Mutating a nanobody against a chagasin domain protein

The target is the proteinase inhibitor I42 chagasin domain-containing protein from Cyanophyceae.

Target sequence: MLSVLPSRQLEIVGQQYLLNIIDRRDTVPNGWRFQLQNKREGGLVPGGFKLRLATESRGSLSEAEAVATKAQQRLYIDVVLQPETTVVWEIEPLPDNYQREILIF

Starting nanobody, numbered sequentially along the chain: QVQLQESGGGLVQAGGSLRLSCAASGSIIIFGRMGWYRQAPGKEREFVAAIDVDGDTDYADSVKGRFTISRDNAKNTVYLQMNSLKPEDTAVYYCAVRGQSSGGTTYWGQGTQVTVSS

In silico complex, binder last:
């Protein structure tokens, strides 16, 4: 499955990670996966890392969060995003090169 | 916050059936493992049934063979068909969803009352 959006390369505490936004619309209408993984093959996402989505539609705000409970290969959130939803993704710890990005789905 | 709305609860005689529904809504909807838990007065909330996005199901031993969980991904809705109901099934039934199977945040509905009279 091809990603609709390019990967974002992030530096977090001296290691490099990829944030991927993966099309899941074949599984669930308007479905998407936001996924963090270590760029190194075999590398892990440390326990305690968080991936958060903040959304706004028609003045209404919502958030969703996934937290790595242990070192693990992937940290992700599977979401359905309603039309015209804006999304900002956030990661803790804050990536050294983090720039707030507003996505419109 | 993610919104989950349960419906279909009510009063039913023992041996009867009910079908619970739980619809997810909002500008963001978590999809992933969805399920049902229940809590009777004075007891802890207990697992009833769950279903993954791919359709794999899991049931508590106390409900196997009587309850069937299913989902409609197009409607972001999960269902619990409850047959051969017993007074012991009386509880508030809560819908739950988790966007990450290995430890993500669980989001809960407000609950729907199921009462099974003898």
């Amino acid at each position: 499955m091809l990603s609709v959006l390019p990967s974002r390369q992030l530096e977090i505490v001296g290691q490099q990670y990829l944030l991927n936004i993966i099309d899941r619309r074949d599984t669930v209408p308007n479905g998407w996966r936001f996924q963090l993984q270590n760029k190194r093959e075999g590398g892990l996402v440390p326990g305690g890392f968080k991936l958060r989505l903040a959304t706004e539609s028609r003045g209404s705000l919502s958030e969703a969060e996934a937290v790595a409970t242990k070192a693990q290969q992937r940290l992700y959130i599977d979401v359905v995003l309603q039309p015209e939803t804006t999304v900002v993704w956030e990661i803790e710890p804050l990536p050294d090169n983090y720039q707030r990005e507003i996505l419109i789905f | 916050q993610v919104q989950l709305q349960e419906s279909g609860g009510g009063l039913v005689q023992a041996g009867g059936s009910l079908r619970l529904s739980c619809a997810a809504s909002g500008s963001i909807i978590i999809f992933g493992r969805m399920g049902w838990y229940r809590q009777a007065p004075g007891k802890e909330r207990e697992f009833v049934a769950a279903i993954d996005v791919d359709g794999d199901t899991d049931y508590a031993d106390s409900v196997k063979g009587r309850f069937t969980i299913s989902r409609d991904n197009a409607k972001n809705t999960v269902y619990l068909q409850m047959n051969s109901l017993k007074p012991e099934d009386t509880a508030v039934y809560y819908c739950a969803v988790r966007g990450q199977s290995s430890g993500g945040t669980t989001y809960w509905g407000q609950g729907t009352q199921v009462t099974v009279s003898s």

All structures and binding outcomes here are computed predictions, not measurements.

Q: The binder's Val53, in CDR2, grazes target Thr27, and its Gly103, in CDR3, grazes target Val67 and Thr69. Is predicted binding worse or better with valine 53 to tyrosine and glycine 103 to leucine?

A: Far worse. Tyr53 packs against target Thr27 and hydrogen-bonds to Arg24, while Leu103 still makes only light contact. The added contacts do not explain the loss.

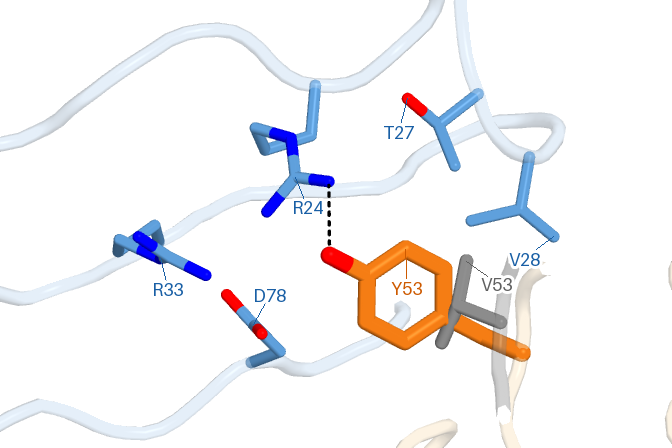
Valine 53 to tyrosine, with the old side chain gray, the new one orange, and target residues including Arg24 and Thr27 blue. Each close-up shows one of several predicted models, with close polar atoms joined by dashes; the text goes by what most predictions agree on, which may be fewer bonds.

Q: In CDR1, Ile29 packs against target Val80 and shares a backbone hydrogen bond with it. The binder's Phe31 bonds likewise to target Asp78 and lies against Arg24, Val28, Gly31 and Asp78 through Val80. After isoleucine 29 to proline and phenylalanine 31 to leucine, how well is the nanobody expected to bind?

A: Much less well, by prediction, and no reliable complex emerges. Proline lacks a backbone NH and may disrupt pairing with the target strand, while leucine offers less packing surface. Either could be responsible.

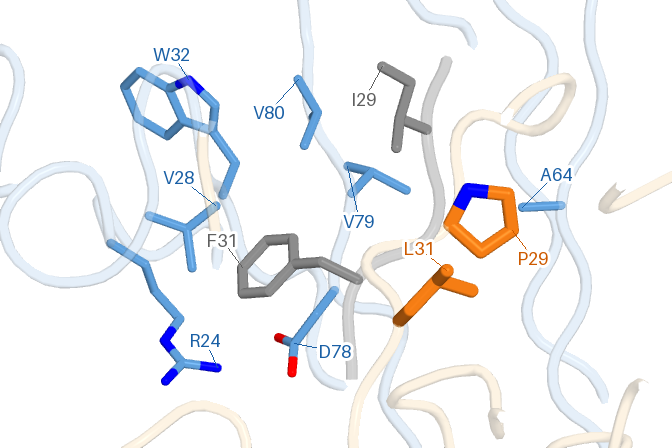
Isoleucine 29 to proline and phenylalanine 31 to leucine, near target Val28, Asp78 and Val80.

Q: A variant combines isoleucine 29 to asparagine, at the contact with target Val80, and glycine 103 to serine, near target Val67. Is it or the best design so far predicted to bind more tightly?

A: The best design so far, still the starting nanobody, by a wide predicted margin. The variant cannot be placed with confidence. A polar asparagine may suit Val80 poorly, though the serine could also matter.

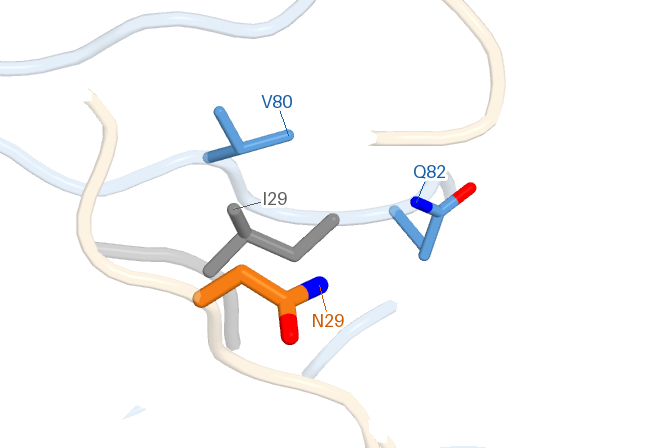
Isoleucine 29 to asparagine, beside target Val80 and Gln82.

Q: The binder's Ser27 uses its backbone to hydrogen-bond with target Gln82 and Thr85. Which direction does modelled binding move with serine 27 to isoleucine, plus phenylalanine 31 to serine at the patch around target Val28?

A: Sharply downward in the prediction, leaving the pose uncertain. Serine probably cannot replace the ring's broad packing, but the two mutations are not separated.

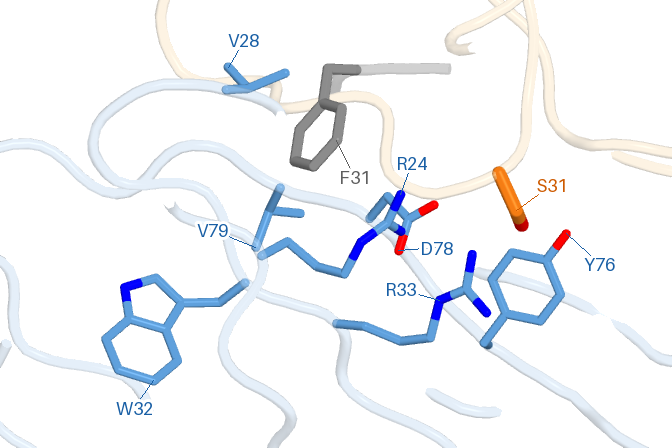
Phenylalanine 31 to serine, laid onto the earlier design's pose near target Arg24, Val28 and Asp78.

Q: The binder's Ser27 bonds to target Gln82 and Thr85, and its Ile30 rests on target Ala64. Is the interaction expected to be reinforced by serine 27 to glutamine and isoleucine 30 to arginine?

A: No, it is predicted to stay about as it is, and neither mutation is kept. Gln27 retains the Gln82 bond. Arg30 still rests on Ala64 and bonds to the backbone of target Glu65, but the binder's Ile29 loses its packing on target Val80. Gains and losses may cancel.

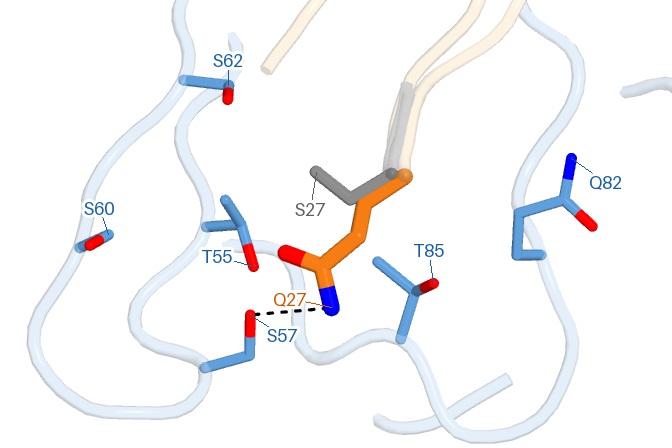
Serine 27 to glutamine, near target Gln82 and Thr85.

Q: Is computed binding worse or better with isoleucine 29 to leucine, against target Val80, and glycine 103 to serine, at the light contact with target Val67 and Thr69?

A: Far worse, as modelled, with no dependable pose. Leucine preserves hydrophobicity, so isoleucine's strand-favoring branched shape may matter. However, the asparagine variant also carries Ser103, which could contribute to both losses.

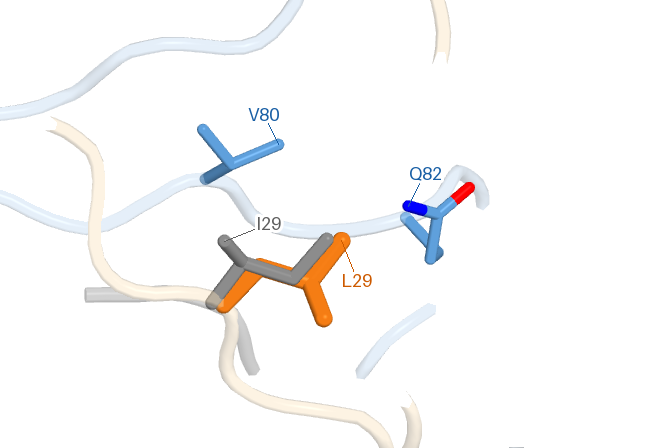
Isoleucine 29 to leucine, beside target Val80 and Gln82.

Q: The binder's Ile29 and Phe31 pair with the target strand at Val80 and Asp78. After isoleucine 29 to phenylalanine and phenylalanine 31 to leucine, how well is it expected to bind?

A: Far less well, the prediction suggests, and its placement is unresolved. Both positions remain hydrophobic, so this stretch seems to need particular shapes as well.

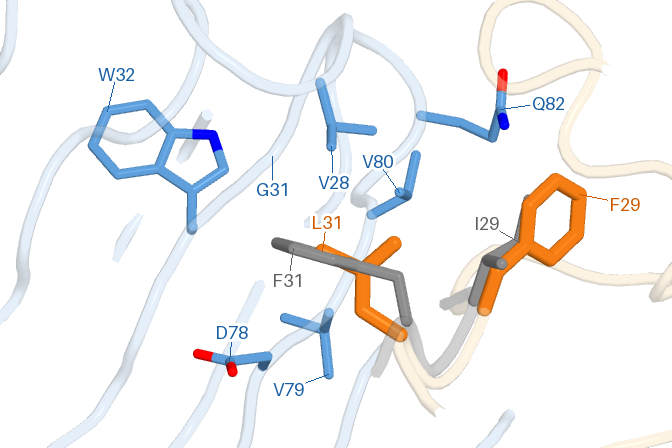
Isoleucine 29 to phenylalanine and phenylalanine 31 to leucine, along target Asp78, Val79 and Val80.

Q: The binder's Gly26 brushes target Gln82, and its Gln100 lightly meets target Ala66, Tyr76 and nearby residues. Which is predicted to bind more tightly, the variant with glycine 26 to histidine and glutamine 100 to tryptophan, or the best design so far?

A: The best design so far is strongly favored in the prediction. Both replacements add bulk and may crowd their loops, but there is no trustworthy pose to confirm this.

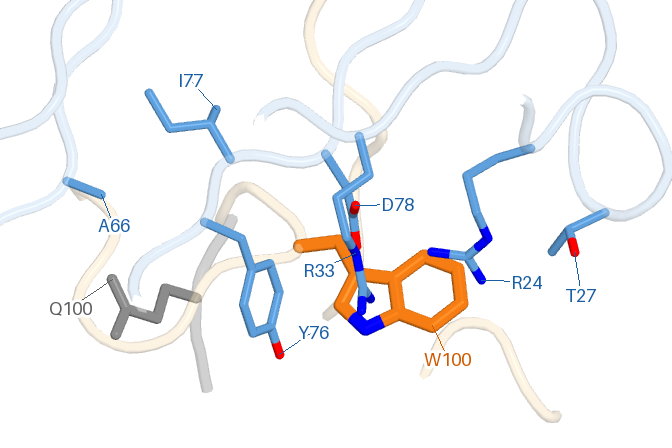
Glutamine 100 to tryptophan, laid onto the earlier design's pose near target Ala66, Tyr76 and Ile77.

Q: The binder's Gly99 skims target Tyr76, Ile77 and Asp78, while its Ser27 bonds to target Gln82 and Thr85. Which direction does computed binding move with serine 27 to isoleucine and glycine 99 to arginine?

A: Predicted binding falls steeply, and no clear docking emerges. Arginine may be hard to fit beside the target strand, although isoleucine at 27 is shared with another variant that fares as badly.

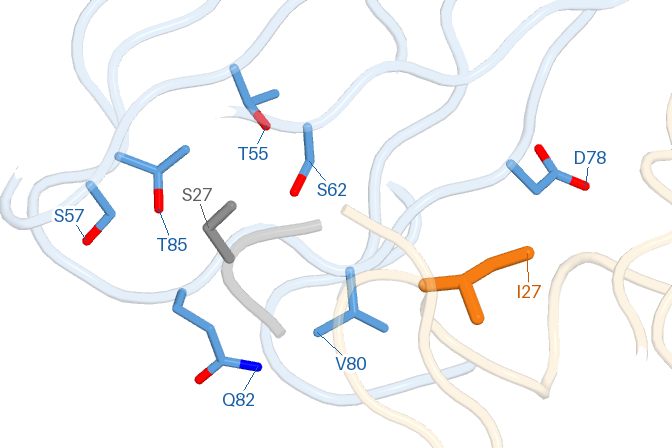
Serine 27 to isoleucine, laid onto the earlier design's pose near target Gln82 and Thr85.

Q: At those same two contacts, is the interaction expected to be reinforced by serine 27 to glycine and glycine 99 to tryptophan?

A: No, it is predicted to be undermined. Trp99 packs against target Ala66 and Ile77, but Gly27 loses the Gln82 and Thr85 bonds. The binder's Ile28 trades target Leu81 for Ser62, and its Ile30 leaves target Ala64. The new ring may be accommodated at the expense of CDR1's fit.

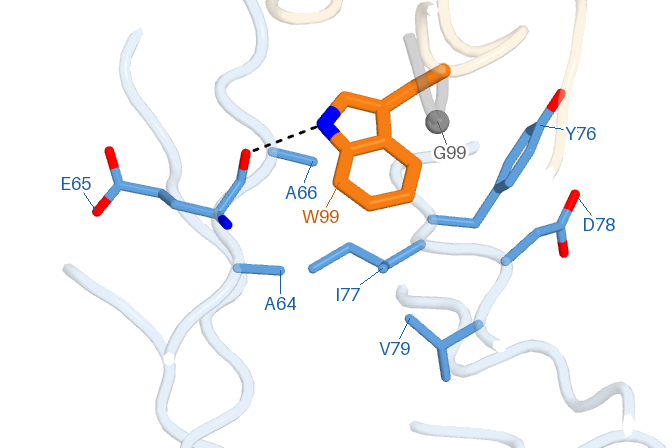
Glycine 99 to tryptophan, near target Ala66 and Ile77.

Q: The binder's Phe31 covers target Arg24, Val28, Gly31 and the Asp78 strand, and its Ser101 just reaches target Tyr76. Is modelled binding worse or better with phenylalanine 31 to tryptophan and serine 101 to threonine?

A: Worse, by prediction. Trp31 keeps the strand contacts and reaches target Thr27 but loses Arg24 and Gly31. The backbone of Thr101 gains a bond to Tyr76. The larger ring may fit this patch less closely, though its effect is not isolated.

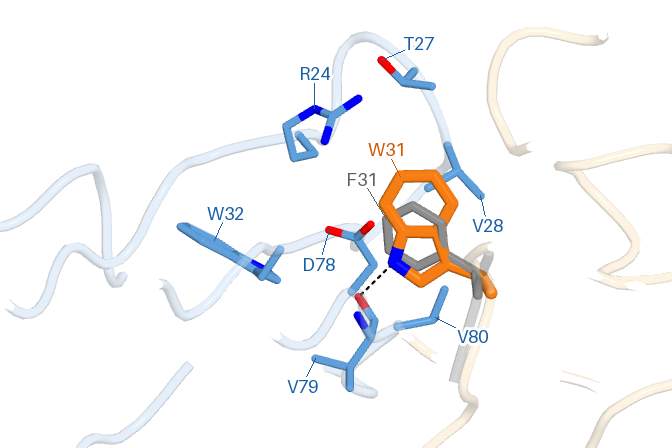
Phenylalanine 31 to tryptophan, among target Arg24, Thr27, Val28 and Asp78.

Q: The binder's Ile30 sits on target Ala64, and its Tyr107 hydrogen-bonds to the backbone of target Glu65. After isoleucine 30 to glutamate and tyrosine 107 to tryptophan, how well is it predicted to bind?

A: Less well than before, as computed. Glu30 packs against target Ala64 and Ile77, while Trp107 finds no stable contact. Losing the tyrosine hydroxyl and placing a carboxylate against nonpolar residues are both plausible costs.

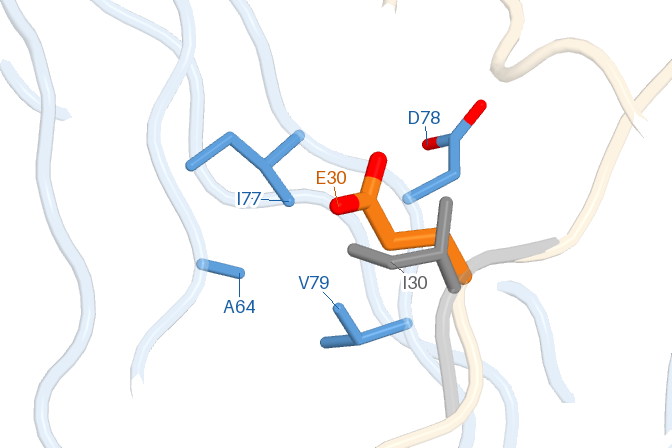
Isoleucine 30 to glutamate, near target Ala64 and Ile77.

Q: The binder's Gly26 lies near target Gln82, to which its Ser27 bonds. Compare glycine 26 to arginine plus serine 27 to glycine with the best design so far: which is expected to bind more tightly?

A: Neither; they look equivalent in the prediction, so the starting design stays. Arg26 finds no steady partner, and Gly27 gives up the bonds to target Gln82 and Thr85. Those seem dispensable, perhaps offset by new contacts from the binder's Val53 and Asn73 to target Thr27.

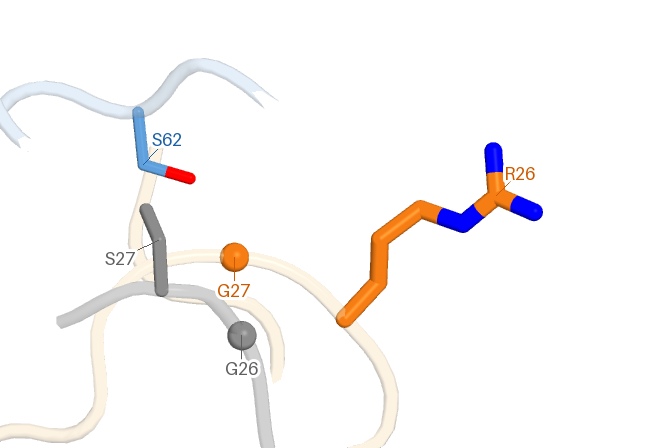
Glycine 26 to arginine and serine 27 to glycine near target Ser62, with the old binder laid onto the new pose.

Q: The binder's Ile30 leans on target Ala64, and its Thr105 scarcely meets target Glu65. Which direction does modelled binding move with isoleucine 30 to valine and threonine 105 to serine?

A: Upward in the prediction, and this becomes the best design so far. Val30 touches the target only lightly, but Ser105 bonds to the Glu65 backbone, and the binder's Ser101 bonds to the backbone of target Tyr76. Trimming these side chains may let CDR3 settle closer, though neither can be credited alone.

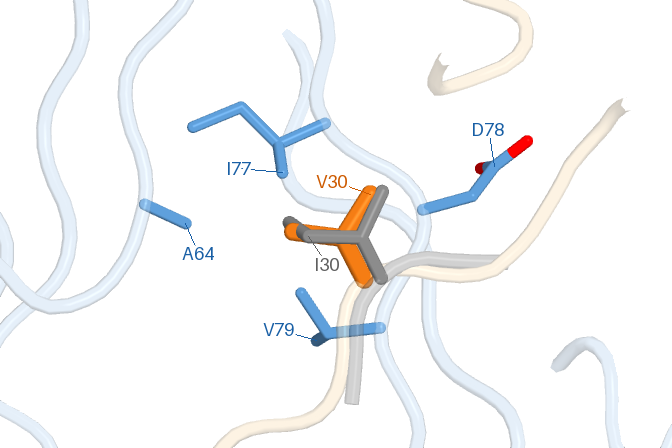
Isoleucine 30 to valine, near target Ala64, Asp78 and Val79.

Q: With Val30 and Ser105 carried forward, the binder's Ser102 hydrogen-bonds to target Gln72, and its Gly26 still brushes target Gln82. Is the interaction predicted to be reinforced by glycine 26 to serine and serine 102 to threonine?

A: No, it is expected to weaken greatly. Both local contacts survive, yet the binder's Gln1, Gly103 and Ser105 lose hydrogen bonds to target Glu63, Val67 and Glu65, respectively. Small additions may shift the loops enough to break bonds elsewhere.

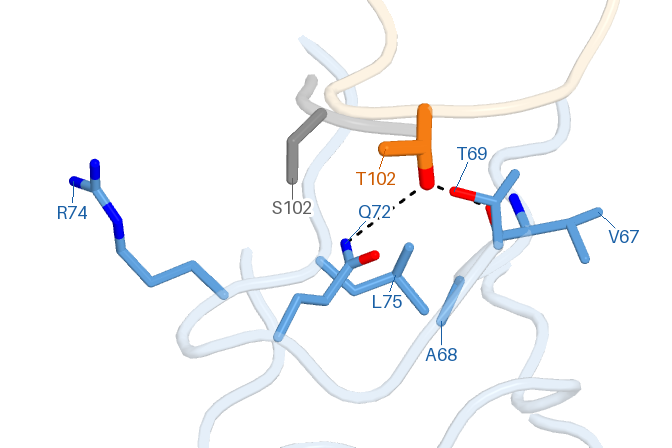
Serine 102 to threonine, near target Val67, Thr69 and Gln72.

Q: The binder's Ile29 still pairs with target Val80, and its Phe31 with target Asp78 amid broad packing. Is predicted binding worse or better with isoleucine 29 to valine and phenylalanine 31 to leucine?

A: Worse, as modelled. Both backbone bonds persist, but Leu31 no longer reaches target Gly31. Reduced packing is a plausible cause, consistent with every variant containing Leu31 faring poorly.

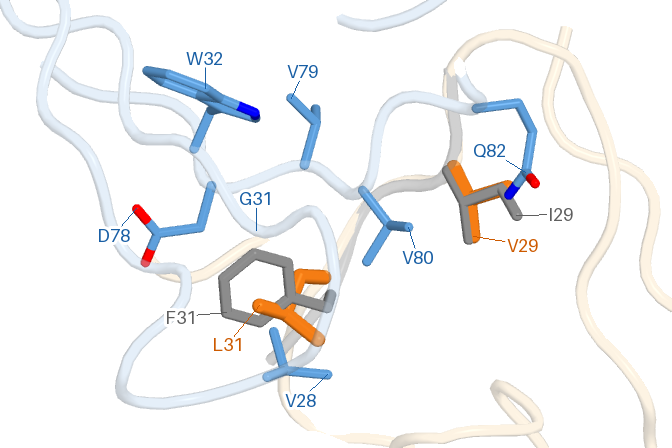
Isoleucine 29 to valine and phenylalanine 31 to leucine, near target Gly31, Asp78 and Val80.

Q: The binder's Ser102 bonds to target Gln72, and its Gly103 pairs with the backbone of target Val67. After serine 102 to proline and glycine 103 to proline, how well is it expected to bind?

A: About as well as before, by prediction, and the prolines are not kept. Both bonds disappear, along with some others, but Pro103 packs against target Thr69 and the binder's Gly99 gains a backbone bond with target Asp78. This loop tip seems to have more than one workable arrangement.

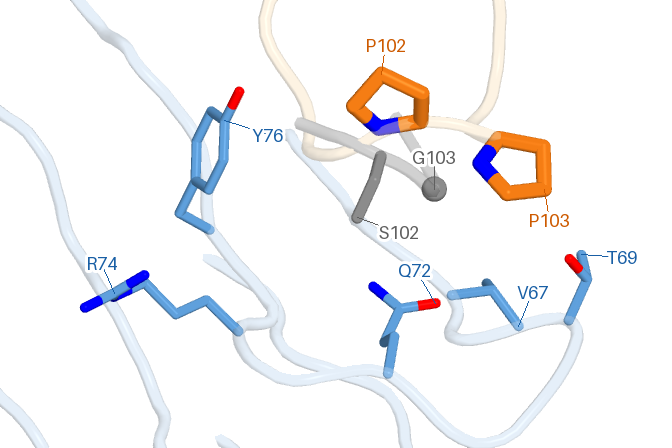
Serine 102 to proline and glycine 103 to proline, near target Val67, Thr69 and Gln72.

Q: The backbone of the binder's Gln100 bonds to target Tyr76, and its Ser105 bonds to target Glu65. Which is expected to bind more tightly, the variant with glutamine 100 to serine and serine 105 to lysine, or the best design so far?

A: The prediction favors the variant, and both mutations are carried forward. Ser100 packs against target Ala66 and Ile77, while Lys105 loses the Glu65 bond. Some contacts lapse at the binder's Gln1 and Ser27, but its Phe31 regains target Arg24, and its Val53 and Asn73 engage target Thr27. A smaller residue at 100 may let the nanobody seat more closely.

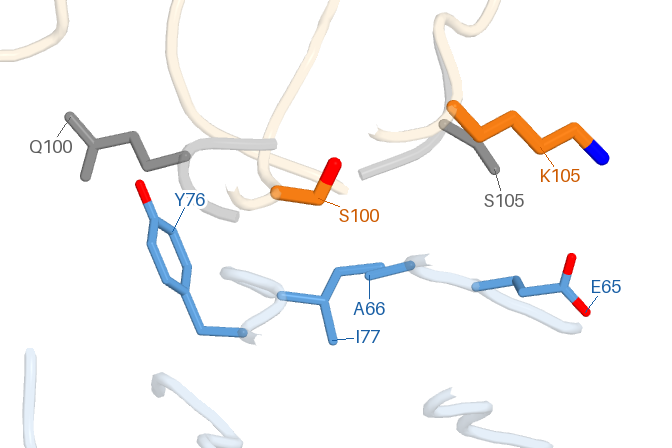
Glutamine 100 to serine and serine 105 to lysine near target Glu65, Ala66 and Ile77, with the old binder laid onto the new pose.

Q: The binder's Ser100 now rests on target Ala66 and Ile77, and its Lys105 grazes target Glu65. Is the interaction expected to be reinforced by serine 100 to glycine and lysine 105 to serine?

A: No, predicted binding stays about level, and the variant is not adopted. Gly100 makes only faint contact, while Ser105 restores the Glu65 bond. Since this variant holds its ground without lysine, the preceding gain probably owes more to replacing Gln100 with something small.

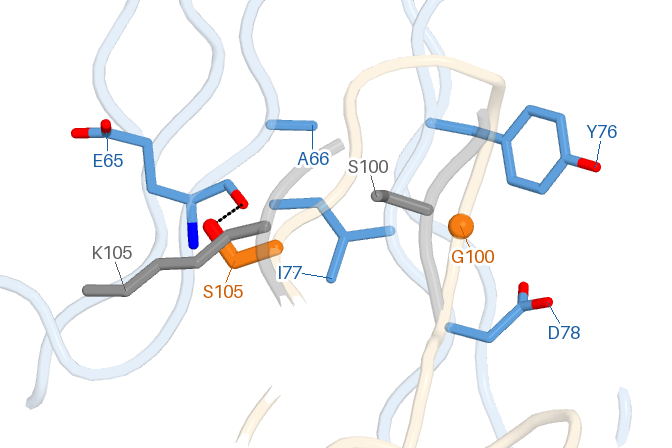
Serine 100 to glycine and lysine 105 to serine, near target Glu65, Tyr76 and Ile77.

The best design overall differs from the start by isoleucine 30 to valine, glutamine 100 to serine and threonine 105 to lysine. It is predicted to bind far better than the starting nanobody, with a confidently modelled interface.

Final sequence: QVQLQESGGGLVQAGGSLRLSCAASGSIIVFGRMGWYRQAPGKEREFVAAIDVDGDTDYADSVKGRFTISRDNAKNTVYLQMNSLKPEDTAVYYCAVRGSSSGGKTYWGQGTQVTVSS

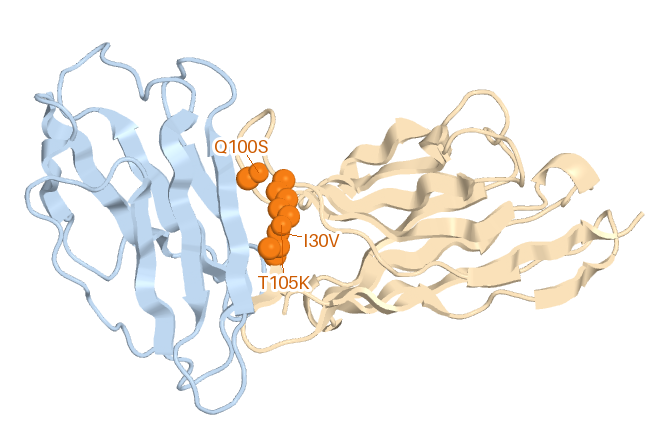
The whole final complex, with the target pale blue, the binder pale orange, and side chains that differ from the start as orange spheres.

The predictions favor a binder that pairs its backbone with the target strand from Tyr76 to Val80. In CDR1, Ile29 bonds to target Val80 and Phe31 to target Asp78, while in CDR3, Gly99 bonds to target Asp78 and Ser101 to target Tyr76. Hydrophobic side chains support this pairing: the binder's Ile28 covers the patch around target Leu53, Val79 and Leu81, and its Phe31 reaches across to target Arg24, Val28 and Gly31. The binder's Tyr107 adds a hydrogen bond to the backbone of target Glu65.

Around these anchors, the predictions favor modest side chains, with valine at binder position 30 and serine or glycine at 100, while 105 accepts serine or lysine. They discourage bulky residues at 99 and 100, and any of the tested replacements for Ile29 or Phe31, although these always come paired with another mutation. They also caution against judging a mutation by its added contacts, since a local gain can accompany a poorer predicted fit overall.